# Redesigning a nanobody against an acylphosphatase

The target is an acylphosphatase from Lachnospiraceae.

Target sequence: MGYVRKKVLFYGYVQGVGFRYFAKMNAQRFNVTGFVENLYDGSVHMEVEGKDYVVDAYLKTLQKGNRYIDVQRMDIKDIPLKGDKSFKVRDYF

Starting nanobody, numbered sequentially along the chain: QVQLQESGGGLVQAGGSLRLSCAASGSSSSIDIAGWYRQAPGKQREFVAISVDGNSVYAGSVKGRFTISRDNAKNTVYLQMNSLEPEDTAVYYCNVLISKEYYWGQGTQVTVSA

The predicted pose of the binder on its target:
Amino acid sequence: MGYVRKKVLFYGYVQGVGFRYFAKMNAQRFNVTGFVENLYDGSVHMEVEGKDYVVDAYLKTLQKGNRYIDVQRMDIKDIPLKGDKSFKVRDYF
Amino acid sequence: QVQLQESGGGLVQAGGSLRLSCAASGSSSSIDIAGWYRQAPGKQREFVAISVDGNSVYAGSVKGRFTISRDNAKNTVYLQMNSLEPEDTAVYYCNVLISKEYYWGQGTQVTVSA
């Protein structure tokens, strides 16, 4: 039962729909750390760190979205731990 | 409008069992995501269990001891808690997704004595 860090790209109706706030709110509830940011191509980039089973549940929850958020694809890659102390929304353009 | 009724909490000795229930009323739609969270005094709320798309995922500290289940006909979510330990002492909250909206229960206290 290990700590993981994942790089995630979210595609779909994920910008301008409150997704980054949704991701931060759920990150606090699941007690995971990292960041989320919009990219130029309309996708959302995340790095998330925590216990492996918690990160898995967190990402499944985000994939379900809500009435405004429609996640159509997630690309997930394991990356090295960085030891973030919080979860942050990054403004990127 | 959706209302959640939680029940099943209480005081139990270590090694014992409790079953929490969370019944949703006020909507014709079924529960899409069902989850249980807990918060011990002085700690942050933590994930316990989630049921999504017919799959169940558990926190490592409760895996093998706790089981999330549903009765879709009653629009009710359950958490069966076996082999309880003092470290399981917390306020337990259900959280459900119905018609793209999330709802939280008011919480039920579970206290596990040595």

Every structure and outcome here is a computed prediction, with no laboratory measurement behind it.

1. Does the I50P, L97Y, Y102D variant show enhanced predicted affinity over the starting design? The binder's I50 grazes target A57 and T61, its L97 grazes target K64, and its Y102 rests against target F22. No, predicted affinity is greatly diminished, and no reliable binding pose emerges. With three substitutions at once, none can be singled out.

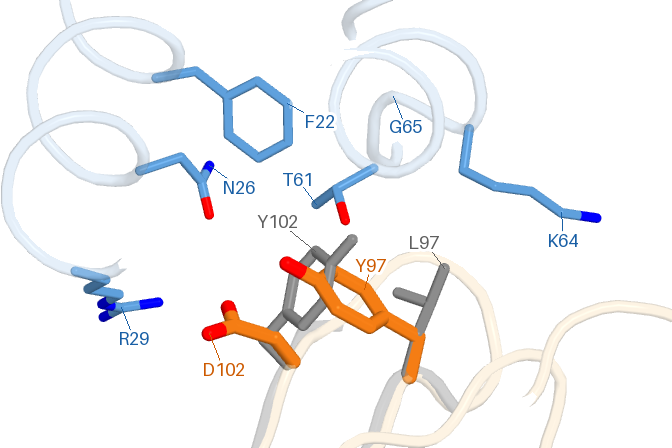
L97Y and Y102D near target F22 and K64, with old side chains in gray, new ones in orange and target residues in blue. Only one of the repeated predictions is pictured each time, with dashes for its possible hydrogen bonds; the discussion ignores those that don't recur across predictions.

2. Could Y102D alone, replacing the CDR3 ring that lies against target F22, cost the binder some of its grip? Yes, the predicted grip loosens sharply, and the binder cannot be placed with confidence. A short, charged aspartate is probably a poor stand-in for an aromatic ring beside a phenylalanine.

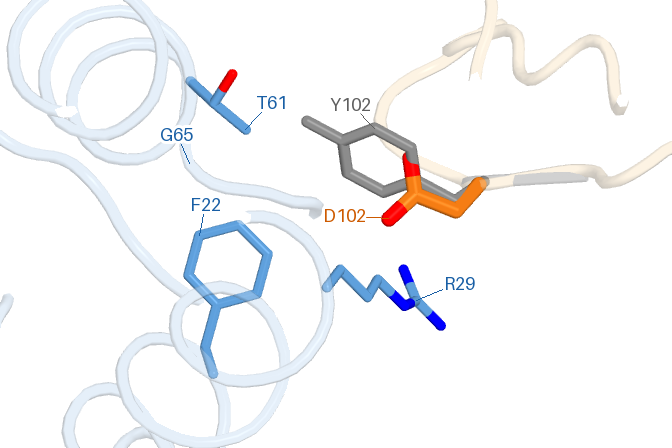
Y102D near target F22, R29, T61 and G65.

3. Would V57T, at a CDR2 valine that touches target A57 and K60, make the binder better? Probably, yes, and by a wide margin, so this variant becomes the running best. The threonine contacts target Y53 and A57, while binder E101 adds close contact with target R67. Threonine keeps valine's branched shape but carries a hydroxyl, which may suit a partly exposed spot beside the target's tyrosine in this pose.

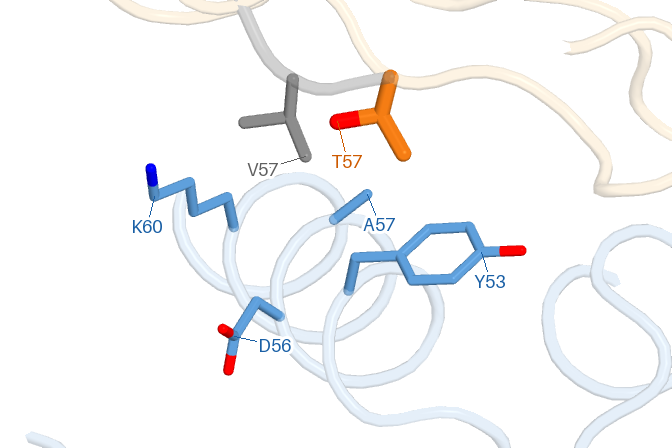
V57T near target Y53, D56, A57 and K60.

4. Does I50T tend to improve or spoil binding? In the running best, this CDR2 isoleucine leans on target F30. The substitution is predicted to spoil binding badly, leaving no dependable pose. The interface as it stands may rely on the isoleucine's greasy bulk against that aromatic ring.

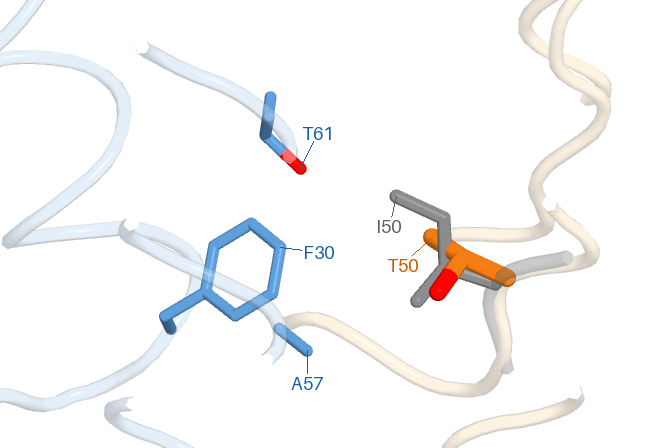
I50T near target F30, A57 and T61.

5. Does the V52P, E101Q variant show enhanced affinity over the running best? Binder V52 sits against target K60 and K64, and binder E101 forms a salt bridge with target R67. No, modelled affinity is much diminished, and no convincing complex forms. Proline may distort CDR2, and glutamine gives up CDR3's charge pair, but either or both could be responsible.

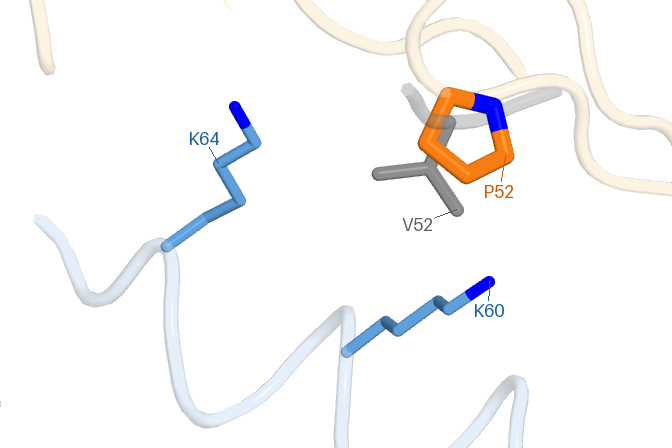
V52P near target K60 and K64.

6. Could D53E, lengthening the CDR2 acid that pairs with target K64, weaken the binder's hold? Yes, the predicted hold loosens a great deal, and the pose becomes uncertain. The charge is unchanged, so the contacts offer little explanation. The extra carbon may simply fit poorly with the loop as currently arranged.

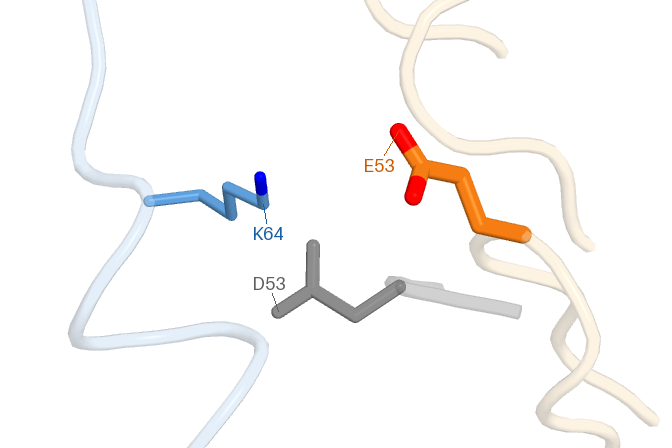
D53E near target K64.

7. Would N55Y, at a CDR2 asparagine that only brushes target K60, make the binder better? Probably not; it looks worse. The tyrosine reaches target Y53 and A57, and the pose shifts. Binder Y37 and F47 make new contacts with target R29, and binder K100 gains a hydrogen bond to the backbone of target I69. However, binder F47 loses its backbone hydrogen bond with target R29 and its contact with target F30, and binder T57 leaves target Y53. Those losses may outweigh the gains.

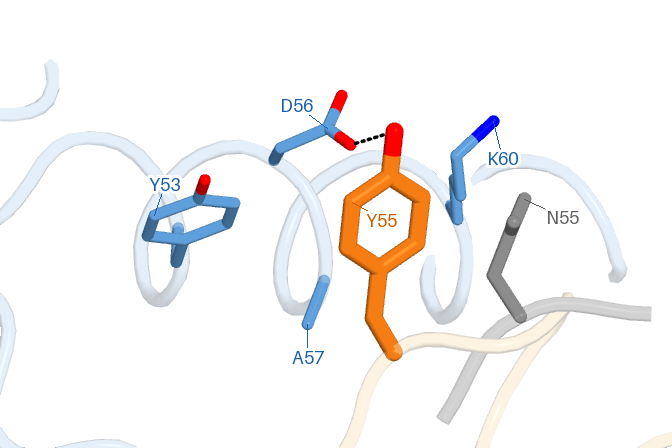
N55Y near target Y53, D56, A57 and K60.

8. Do I50Y, D53E and N55Y together tend to improve or spoil binding? The residues they replace, respectively, rest on target F30, pair with target K64 and skim target K60. The trio is predicted to spoil binding severely, with no trustworthy pose. Two of these substitutions have already hurt this running best on their own, so the effect of tyrosine at binder position 50 cannot be separated out.

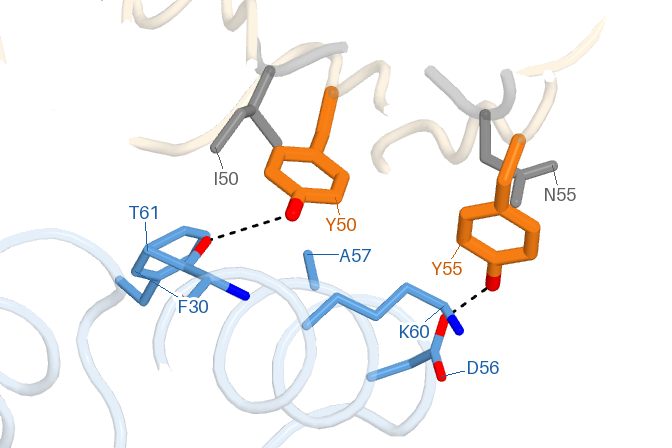
I50Y and N55Y near target F30, A57 and K60.

9. Does the S56T variant, changing a CDR2 serine with no lasting target contact, show enhanced affinity? No, predicted affinity is comparable, and the serine stays. Threonine finds no steady partner either, so its extra methyl group probably has little to act on.

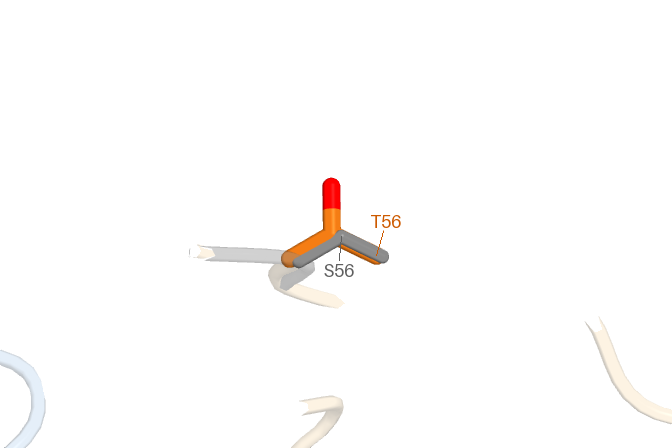
S56T, with no target residue close enough to draw.

10. Could G54D, N55Y and T57V cost the binder some of its grip? Binder G54 has no steady partner, binder N55 brushes target K60, and binder T57 touches target Y53 and A57. No, the predicted grip tightens, and all three enter the running best. The new aspartate grazes target Y53, the tyrosine spreads across target Y53, D56, A57 and K60, and the restored valine meets target F30. Hydrogen bonds form from binder Y37 to target R29 and from the backbone of binder S56 to target Y53, although binder D32 loses its salt bridge with target K64. Since N55Y alone hurts and T57V undoes an earlier gain, the substitutions probably cooperate to reseat CDR2.

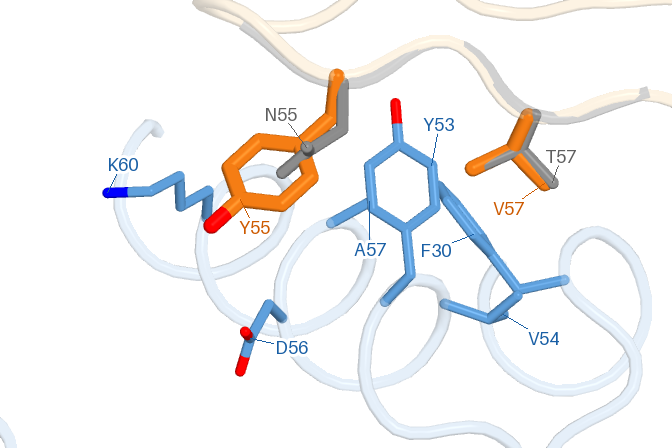
T57V and N55Y near target F30, Y53, D56, A57 and K60.

11. Would D53S, V57I and Y102F make the binder better? Binder D53 now forms salt bridges with target K60 and K64, binder V57 touches target F30, and binder Y102 lies against target F22 and N66. Probably not; it looks far worse, with no credible pose. Losing the acid between two lysines is a plausible cause, though the bulkier isoleucine or the missing tyrosine hydroxyl could also matter.

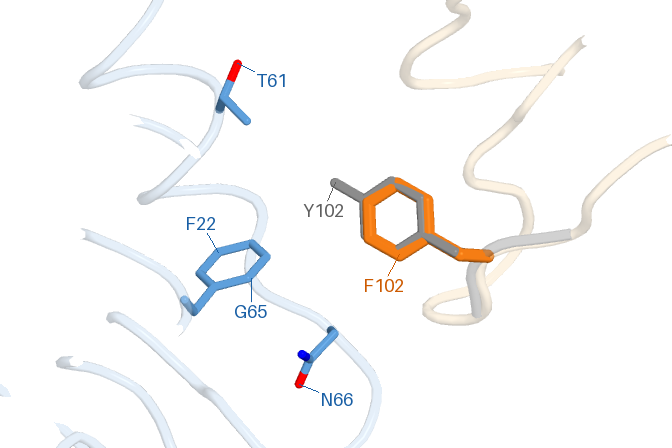
Y102F near target F22, T61, G65 and N66.

12. Do D53E and S56K tend to improve or spoil binding? The aspartate pairs with target K60 and K64, while the serine's backbone hydrogen-bonds to target Y53. They are predicted to improve it, and both join the running best. The glutamate keeps both salt bridges and now lies against target K64 as well as K60, while the new lysine preserves the backbone bond. D53E alone hurts in variant 6, so the remodelled CDR2 or the accompanying lysine may be what lets the longer acid fit.

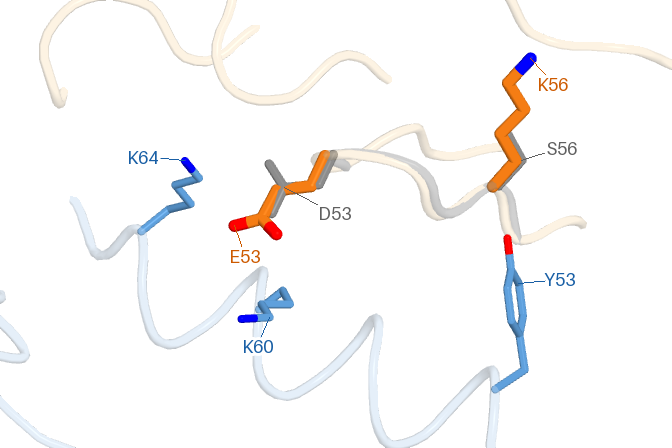
D53E and S56K near target Y53, K60 and K64.

13. Does the D32R variant, reversing a CDR1 charge at the fringe of target K64, show enhanced affinity? No, computed affinity is greatly diminished. The binder adopts a different pose, in which the arginine hydrogen-bonds to the backbone of target Q28. A long, positive side chain is probably unwelcome near the target's lysines.

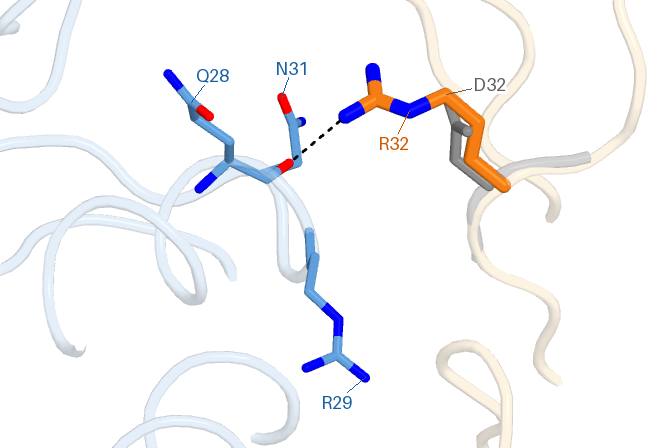
D32R near target Q28, R29 and N31.

14. Could I50T and K56T loosen the binder's grip? The isoleucine rests on target F30, and the lysine's backbone bonds to target Y53. No, the predicted grip stays about as before, and neither is kept. Both contacts survive, as might be expected for the one made by backbone. The contrast with variant 4 may arise because binder V57 now shares the job of covering target F30.

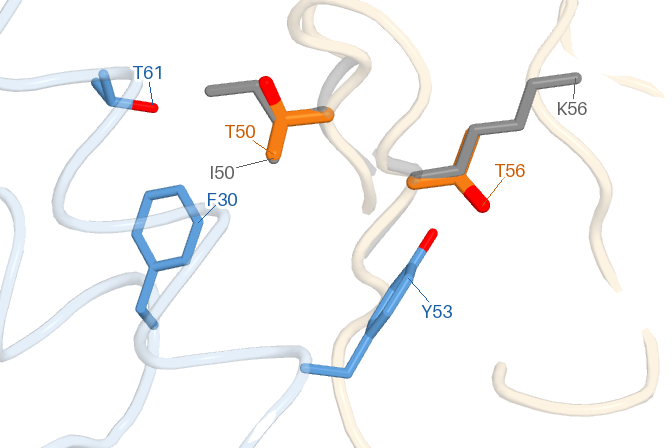
I50T and K56T near target F30, Y53 and T61.

15. Would D32N, I50V and Y102S make the binder better? The old residues, in that order, graze target K64, lean on target F30 and touch target N66. Probably not; it looks much worse, and no clear pose is found. Losing the ring at binder position 102 is the likeliest cause given variant 2, but it is not isolated here.

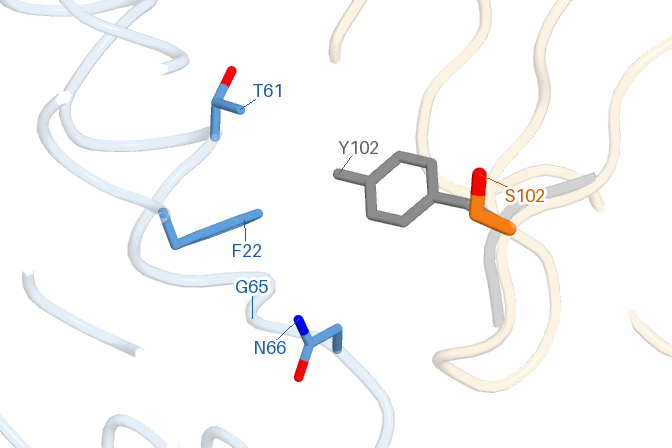
Y102S near target F22, T61, G65 and N66.

16. Does S99A, at a CDR3 serine without a stable target contact, tend to improve or spoil binding? In the prediction it seems to do neither, so the serine stays. Alanine makes no steady contact either, suggesting that the hydroxyl contributes little to the interface.

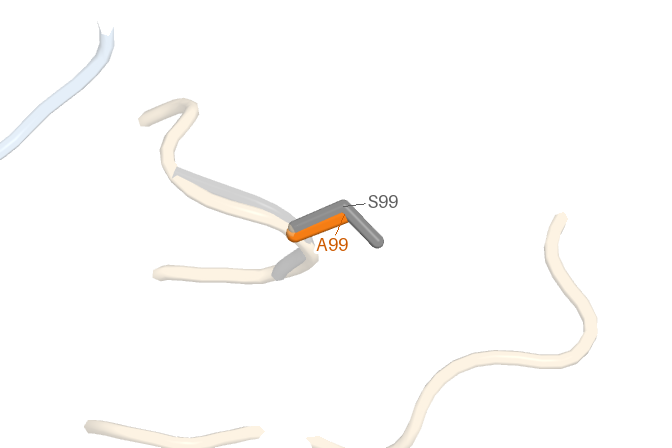
S99A, with no target residue close enough to draw.

The best design overall is variant 12, which is predicted to be far better than the start. It carries D53E, G54D, N55Y and S56K, with binder position 57 back at its original valine.

Final sequence: QVQLQESGGGLVQAGGSLRLSCAASGSSSSIDIAGWYRQAPGKQREFVAISVEDYKVYAGSVKGRFTISRDNAKNTVYLQMNSLEPEDTAVYYCNVLISKEYYWGQGTQVTVSA

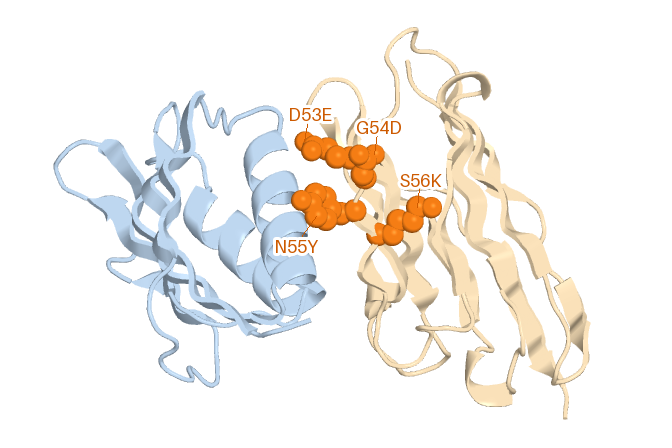
The final complex, with the target in pale blue, the binder in pale orange and side chains that differ from the start as orange spheres.

Against this target, the predictions favor a CDR2 fitted closely to the helical surface from target Y53 to K64. That means an acid at binder position 53 to pair with target K60 and K64, a tyrosine at 55 lying along the helix, and a compact valine at 52. Branched, nonpolar side chains at binder positions 50 and 57 cover target F30, while binder position 56 works through its backbone and tolerates different side chains. These preferences depend on one another, since binder E53 and Y55 appear in improved designs only alongside neighboring substitutions.

Elsewhere, the favored design keeps binder I33 against target T61 and K64, and framework residues Y37 and F47 against target R29. In CDR3, K100 hydrogen-bonds to the target's backbone, E101 pairs with target R67, and Y102 rests on target N66. The predictions argue against a small polar residue at binder position 102 or an arginine at 32. Less certainly, because they come only in combinations, they also disfavor prolines in CDR2 and removing the acids at binder positions 53 and 101.